User: The target is a DUF2249 domain-containing protein from Pseudomonadota.

Target sequence: MPSHELDLRHLEAPEPMVRALDAANRLAPGGAVAIVAPRLPRPLLMELAHMGFDAEPEEAQADGSVRVVIRRPDDAETAA

Starting nanobody: EVQLVESGGGLVQAGGSLRLSCVASGITLRNAVMAWYRQPPGNERDWVATIYTVGTEYADSVKGRFTVSRDNAKNTLYLQMNSLEPEDTATYYCWDVQKKIWGQGTLVTVSS

Modelled complex:
């Protein structure tokens, strides 16, 4: 599903975190969205894990930015 | 039914300090992303600070002067404001980022 990604590199605080959390909260079970942060966003990753999402950072890009794929577990998979 | 109630506002001279409180009910602050905003008279609300479960962020205009914190045992969010300036005059609001709920606000007036 993440054929679209949210580029958060140009946003000023608090918008990158707000936008990422909003996007995660809109996911359907089993859904995913990608974000691009200007660097590895450790607070966001920990917050998403606390909320029950999977957040997988990719290797840093040439400009130091990090793409993170956020996935909401499928309700059936979570129950199993 | 989240409720947020701010307090601690008042009149203070420039250079002074105040600590604002935001008491939450209906949520556990340990698990919440919370923010402080302020609305100067006749202006839009401006972001002040955000506290995550594991970190904080501040607007440039307040960095080094304001500190956001929480007391999970009291379910209370704090904003310590030091070196206050007249431009800090505003109604201060706490905000639950995920639930999109505002408190009622507490007025801070900084006189020269």
């Amino acid at each position: 599903m993440p054929s679209h990604e949210l580029d958060l590199r140009h946003l000023e605080a608090p918008e990158p975190m707000v936008r990422a959390l909003d996007a995660a909260n809109r996911l359907a079970p089993g859904g995913a969205v990608a974000i691009v942060a200007p660097r590895l966003p450790r607070p966001l990753l920990m917050e998403l894990a606390h909320m029950g999402f999977d957040a997988e950072p990719e290797e840093a890009q040439a400009d130091g930015s990090v793409r993170v794929v956020i996935r909401r577990p499928d309700d059936a998979e979570t129950a199993a | 039914e989240v409720q947020l109630v701010e307090s601690g506002g008042g009149l203070v001279q420039a250079g002074g300090s105040l600590r604002l409180s935001c008491v939450a009910s209906g949520i556990t602050l340990r698990n919440a992303v919370m923010a402080w905003y302020r609305q100067p008279p006749g202006n839009e609300r401006d972001w002040v600070a955000t506290i995550y479960t594991v970190g904080t962020e501040y607007a440039d205009s307040v960095k080094g002067r304001f500190t956001v914190s929480r007391d999970n045992a009291k379910n209370t969010l704090y904003l310590q404001m030091n070196s206050l300036e007249p431009e800090d005059t505003a109604t201060y609001y706490c905000w639950d980022v995920q639930k999109k709920i505002w408190g009622q606000g507490t007025l801070v007036t900084v006189s020269s």

Expert: All structures and outcomes here are computed predictions, not experimental measurements.

User: Numbering each chain sequentially, the binder's Tyr52, in CDR2, rests against the target's Met17. Does glutamine in its place compromise binding?

Expert: Yes, predicted binding is weaker, and no reliable pose emerges. Glutamine probably cannot match the broad surface an aromatic ring offers methionine.

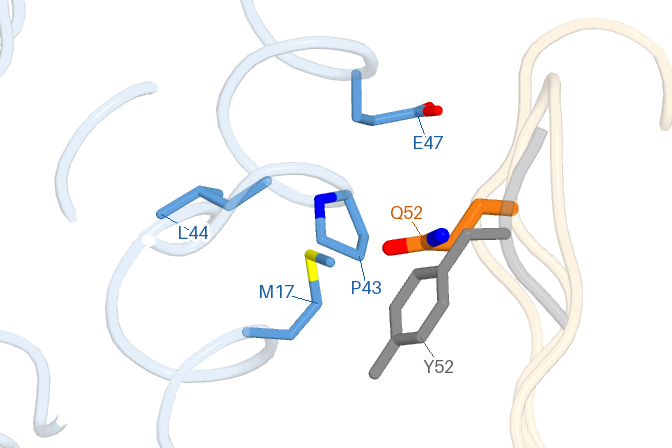
Glutamine in place of Tyr52 near Met17 and Glu47, with the old side chain gray, the new one orange and target residues blue. In every panel, a dashed line is a polar contact in that particular model; only those that persist from model to model count as bonds in the text.

User: Does asparagine in place of Tyr52, Met17's partner, improve binding?

Expert: No, it makes predicted binding worse, again without a dependable pose. This shorter amide likely leaves the target's methionine uncovered.

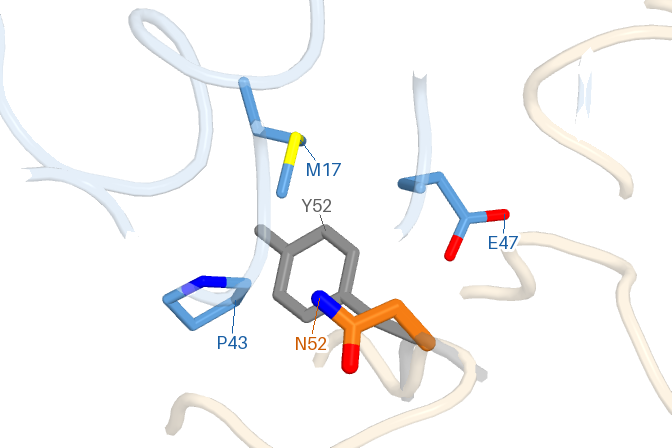
Asparagine in place of Tyr52, overlaid on the earlier pose beside Met17 and Glu47.

User: The binder's Val97, in CDR3, grazes the target's Val18. How does phenylalanine in its place affect the thermodynamic favourability of binding?

Expert: It is predicted to go down. The mutant's placement is uncertain, but the ring may be too bulky here.

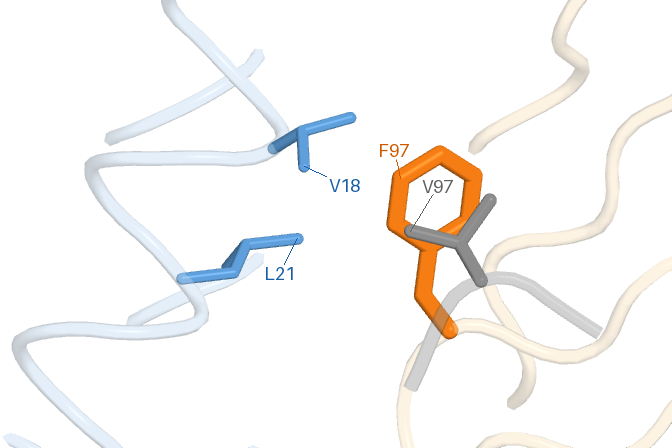
Phenylalanine in place of Val97, near the target's Val18 and Leu21.

User: The binder's Thr53, in CDR2, lies against the target's Glu47 and hydrogen-bonds to it, partly through backbone. With tyrosine in its place, does the binder bind more or less avidly?

Expert: More avidly, the prediction suggests, so this becomes the running best. Tyr53 keeps the backbone bond and packs against the target's His50. Contact between the rings seems to outweigh threonine's lost bonding and packing.

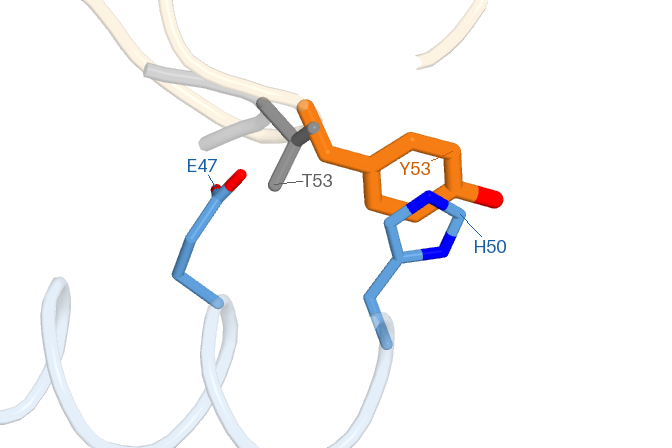
Tyrosine in place of Thr53, with the target's Glu47 and His50.

User: The binder's Glu57, also in CDR2, skims the target's Ala13, Pro14 and Met17. Does serine in its place, with histidine in place of Tyr53 beside His50, compromise binding relative to the running best?

Expert: Yes, severely in the prediction, with no trustworthy pose. Histidine offers less packing surface than tyrosine, but either substitution could be responsible.

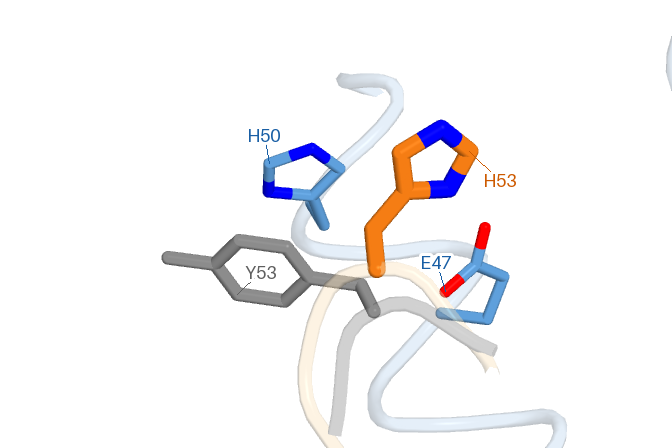
Histidine in place of Tyr53, near the target's Glu47 and His50.

User: Tyr52 now touches the target's Met17 and Glu47. Does aspartate in its place, with phenylalanine in place of the lightly engaged Glu57, improve binding?

Expert: No, predicted binding is much worse and the pose is unresolved. Aspartate might repel Glu47, though its effect cannot be separated from phenylalanine's.

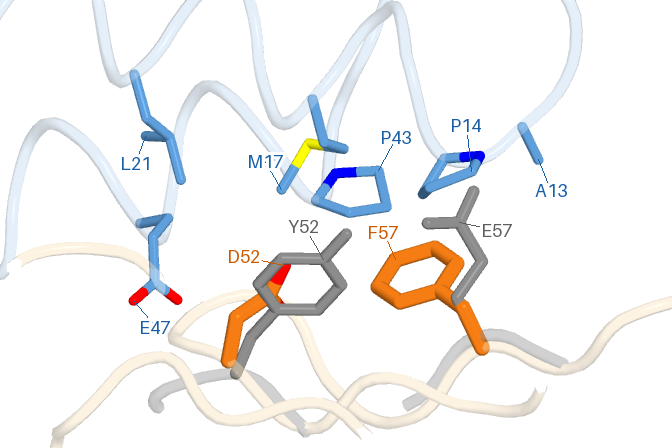
Aspartate in place of Tyr52 and phenylalanine in place of Glu57, overlaid on the earlier pose near Pro14, Met17 and Glu47.

User: The binder's Gly55, in CDR2, has no lasting contact with the target. How does serine in its place affect the favourability of binding?

Expert: It rises sharply in the prediction, and this mutant becomes the running best. Ser55 hydrogen-bonds to the target's Glu47 through backbone and side chain. The binder's Tyr52 now also reaches Leu21, Tyr53 reaches Met51, and Val54 packs against Glu47, although its Lys100 loses a salt bridge to Asp22. The small hydroxyl suits a carboxylate and probably helps seat the whole loop.

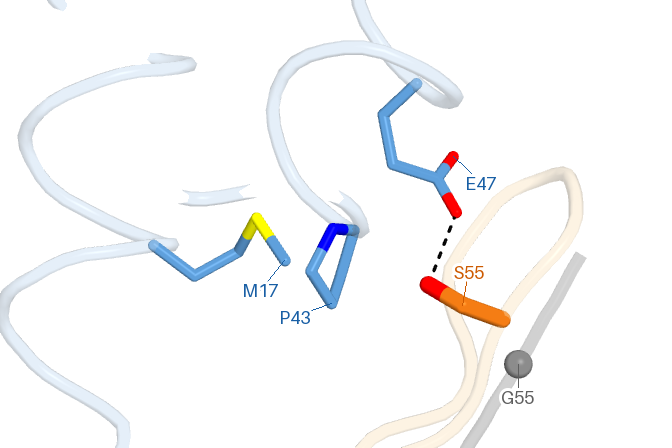
Serine in place of Gly55, with the target's Met17, Pro43 and Glu47.

User: Tyr52 now spans the target's Met17, Leu21 and Glu47. With glycine in its place, is binding more or less avid?

Expert: Far less avid, by prediction. Glycine only brushes Glu47, the binder shifts, and Tyr53 leaves the target's Met51. New contacts from the binder's Val33 and Ser55 apparently cannot make up for the missing ring.

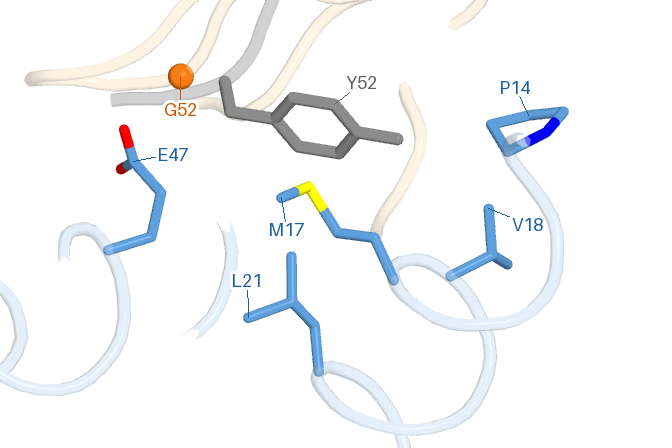
Glycine in place of Tyr52, near the target's Met17, Leu21 and Glu47.

User: Tyr53 bonds to the target's Glu47 and leans on His50 and Met51. Does asparagine in its place compromise binding?

Expert: Yes, the predicted loss is large. Asparagine keeps the backbone bond and His50 but misses Met51. The binder's Ser55 and Glu57 gain packing, yet tyrosine's size and reach seem to matter more.

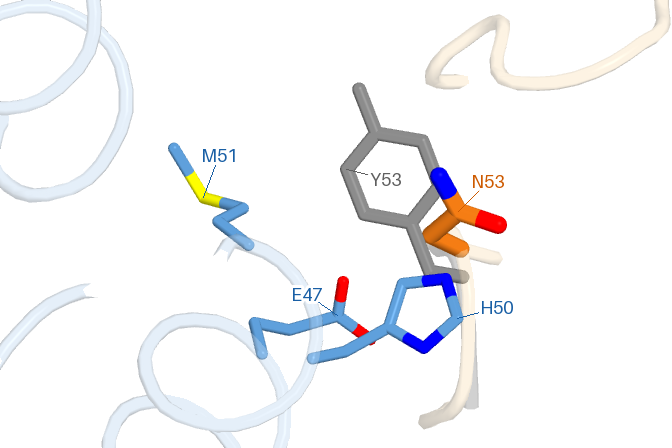
Asparagine in place of Tyr53, with the target's Glu47, His50 and Met51.

User: The binder's Val54, in CDR2, nestles against the target's Met46, Glu47 and His50, with a backbone bond to Glu47. Does lysine in its place improve binding?

Expert: No, predicted binding is far worse. The same contacts persist, so they don't explain it. Perhaps a charge is costly on this partly hydrophobic patch, even beside a glutamate.

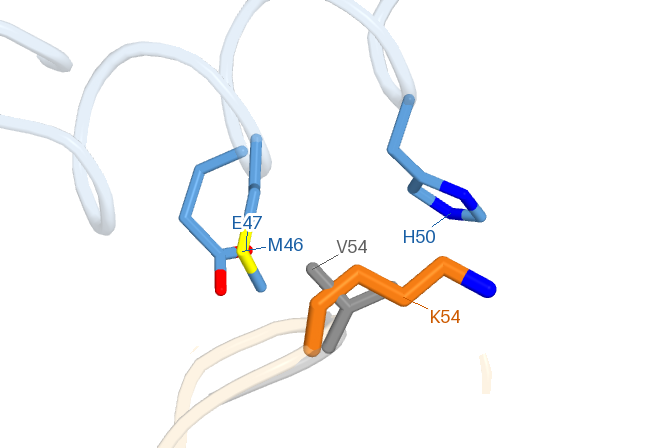
Lysine in place of Val54, with the target's Met46, Glu47 and His50.

User: The binder's Gln98, in CDR3, just reaches the target's Asn25. How do leucine in its place and leucine in place of Val54, on that same patch, affect the favourability of binding?

Expert: It is predicted to go up, and both substitutions enter the running best. Leu54 retains valine's contacts, while Leu98 settles against the target's Leu21, Asp22 and Asn25. The binder's Lys100 regains its salt bridge to Asp22, though it also nears the positively charged Arg26. Added hydrophobic surface plausibly helps, but neither leucine can be credited alone.

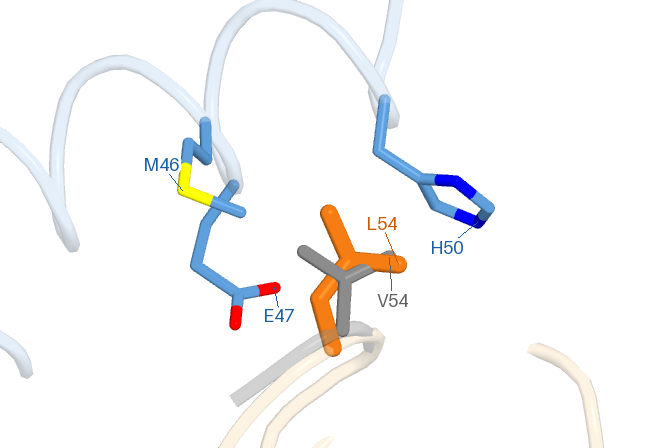
Leucine in place of Val54, with the target's Met46, Glu47 and His50.

User: Val97 now sits against the target's Val18. With phenylalanine in its place on this running best, is binding more or less avid?

Expert: Much less avid, according to the prediction. The ring still touches Val18, and the binder's Tyr52 and Glu57 gain contacts, but Leu98 comes off the target's Leu21. The extra bulk may displace its neighbour.

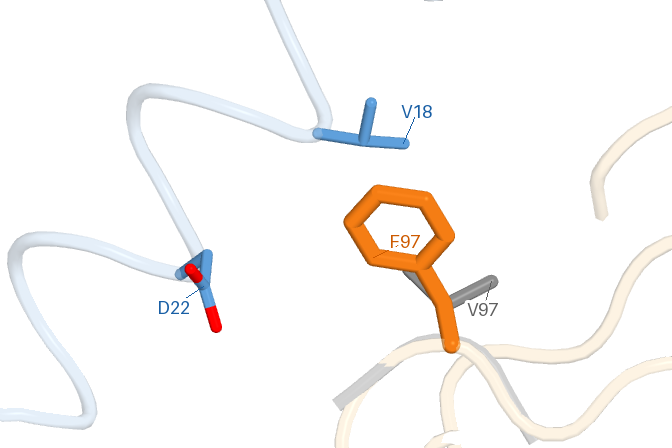
Phenylalanine in place of Val97, near the target's Val18 and Asp22.

User: Does restoring threonine in place of Tyr53, which touches the target's Glu47, His50 and Met51, compromise binding?

Expert: Yes, predicted binding weakens. Threonine keeps His50 and adds a hydrogen bond to Glu47, but loses Met51. Meanwhile the binder's Ser55 stops bonding to Glu47 and Leu54 stops packing against it, suggesting that these loop positions depend on one another.

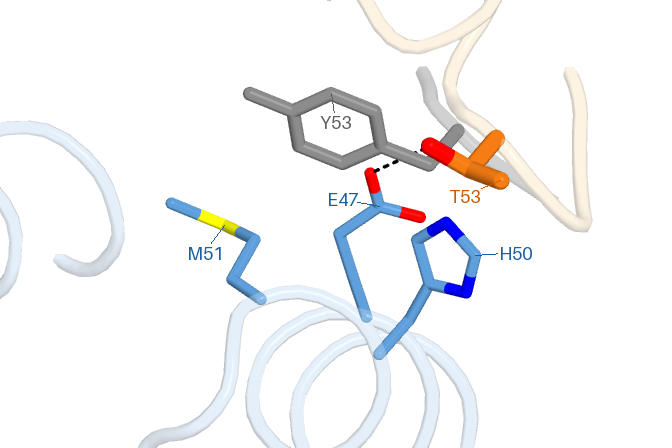
Threonine in place of Tyr53, with the target's Glu47, His50 and Met51.

User: The binder's Thr50, in CDR2, has only glancing contact with the target's Pro14. Does phenylalanine in its place improve binding?

Expert: No, it makes predicted binding much worse. The ring meets the target's Pro14, Met17 and Val18, but the pose moves. Although the binder's Asn31 and Val33 find new contacts, Tyr52 loses Leu21, Tyr53 loses Met51, and Leu54 loses its backbone bond. The ring likely acts as a wedge.

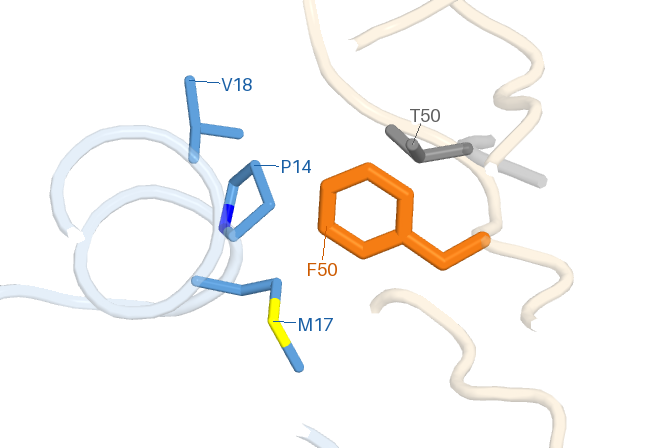
Phenylalanine in place of Thr50, with the target's Pro14, Met17 and Val18.

User: How is the favourability of binding affected by lysine in place of Tyr52, which covers the target's Met17, Leu21 and Glu47?

Expert: It falls steeply in the prediction, leaving no credible pose. Any attraction to Glu47 probably cannot repay the loss of aromatic packing against two hydrophobic residues.

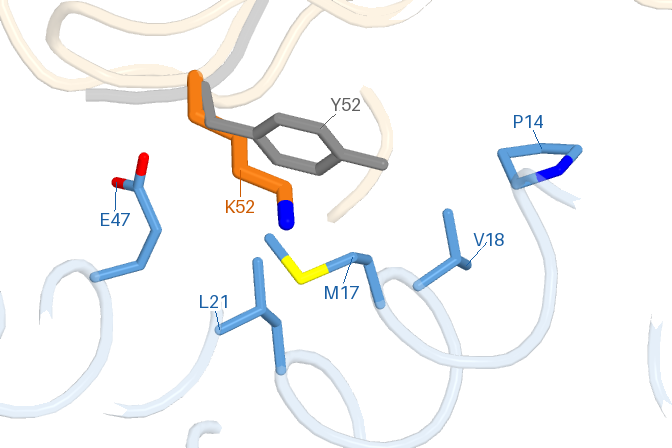
Lysine in place of Tyr52, overlaid on the earlier pose near Met17, Leu21 and Glu47.

User: Leu54 contacts the target's Met46, Glu47 and His50. With glutamate in its place, is binding more or less avid?

Expert: Far less avid, the prediction indicates, and the pose is uncertain. Repulsion from Glu47 may contribute, but since lysine also fared badly, the site seems to prefer an uncharged, hydrophobic side chain.

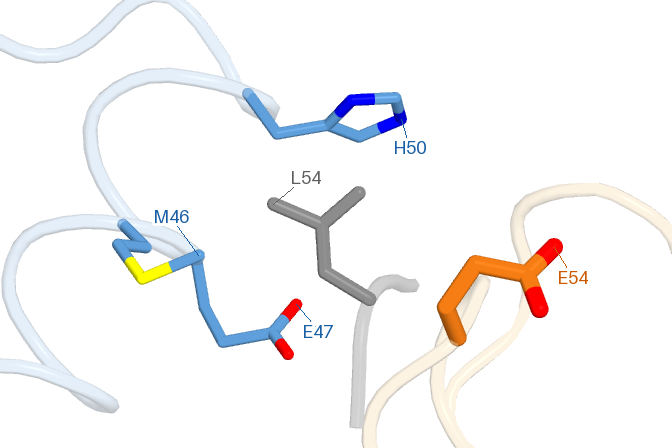
Glutamate in place of Leu54, overlaid on the earlier pose beside Met46, Glu47 and His50.

User: Leu98 lies along the target's Leu21, Asp22 and Asn25. Does valine in its place compromise binding?

Expert: Yes, predicted binding drops. Valine merely grazes Asn25, apparently too short to cover this stretch of helix. The binder's Lys100 moves clear of the like-charged Arg26, but that does not compensate.

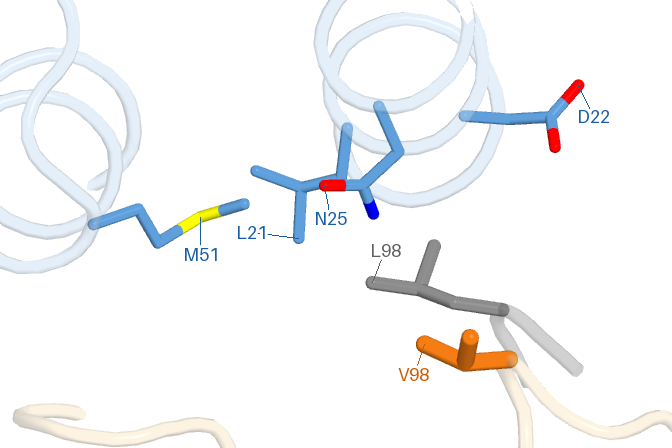
Valine in place of Leu98, near the target's Leu21, Asp22 and Asn25.

User: Tyr52 and Leu98 both touch the target's Leu21, among their other partners. Does isoleucine in place of each improve binding?

Expert: No, predicted binding is far worse, with no convincing pose. Both sites stay hydrophobic, so shape probably matters too, though the loss cannot be assigned to either substitution.

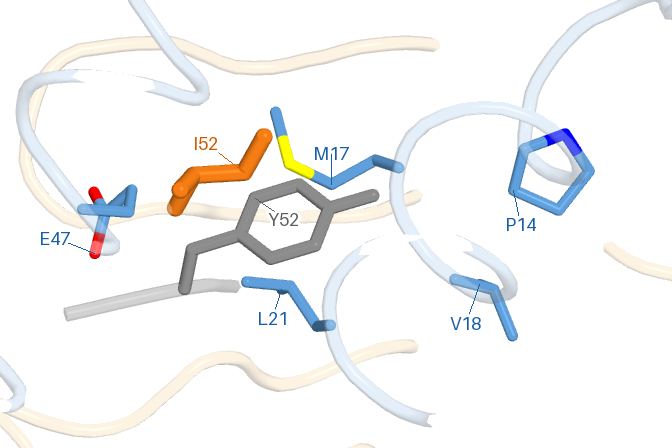
Isoleucine in place of Tyr52, near the target's Met17, Leu21 and Glu47.

User: Ser55 hydrogen-bonds to the target's Glu47. How does proline in its place affect the favourability of binding?

Expert: It is predicted to go down sharply. Proline has neither a hydroxyl nor a backbone NH to donate, and only skims the target's Pro43. The binder's Leu54 also loses its hold on Glu47, and Tyr53 leaves Met51, suggesting that the rigid ring distorts the loop.

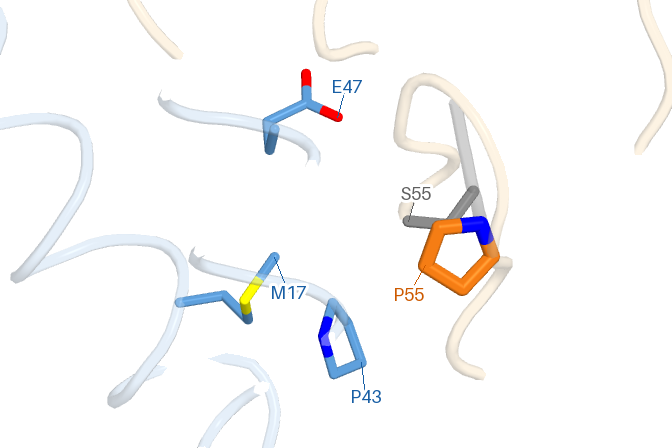
Proline in place of Ser55, near the target's Met17, Pro43 and Glu47.

User: Which design is best overall?

Expert: The one with tyrosine in place of Thr53, leucine in place of Val54, serine in place of Gly55 and leucine in place of Gln98. Its predicted binding is far better than the starting design's, and its interface is confidently modelled.

Final sequence: EVQLVESGGGLVQAGGSLRLSCVASGITLRNAVMAWYRQPPGNERDWVATIYYLSTEYADSVKGRFTVSRDNAKNTLYLQMNSLEPEDTATYYCWDVLKKIWGQGTLVTVSS

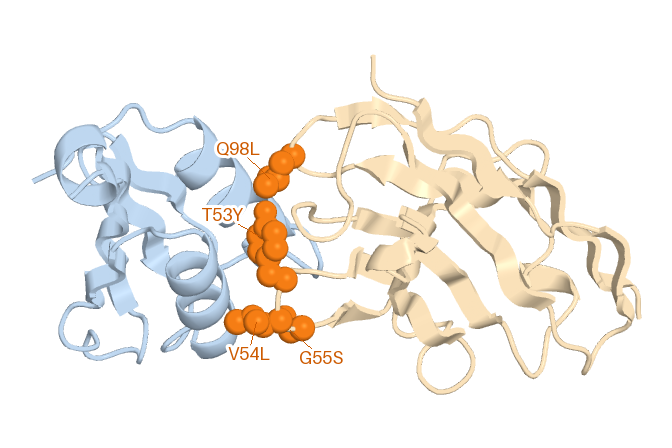
The final complex, with the target pale blue, the binder pale orange and the substituted side chains as orange spheres.

User: What does this target want from a binder?

Expert: The predictions favour a CDR2 loop that hydrogen-bonds to the target's Glu47 and packs on the helical surface around it. Binder positions 53 to 55 all make backbone bonds to that glutamate, and serine at 55 adds a small side-chain donor. Tyrosine is preferred at 52, over the target's Met17 and Leu21, and at 53, over His50 and Met51. Position 54 suits an aliphatic residue, such as leucine, against Met46.

In CDR3, the predictions favour a compact valine at 97 against the target's Val18, and leucine's reach at 98 toward Leu21, Asp22 and Asn25. The binder's framework Trp47 covers Ala13 and Pro14, and its Lys100 pairs with Asp22, though neither is tested by substitution.

They disfavour smaller or charged replacements for Tyr52, small polar residues at 53, either charge at 54, proline at 55, a shorter side chain at 98, and phenylalanine at 50 or 97, where added bulk appears to unseat contacts elsewhere.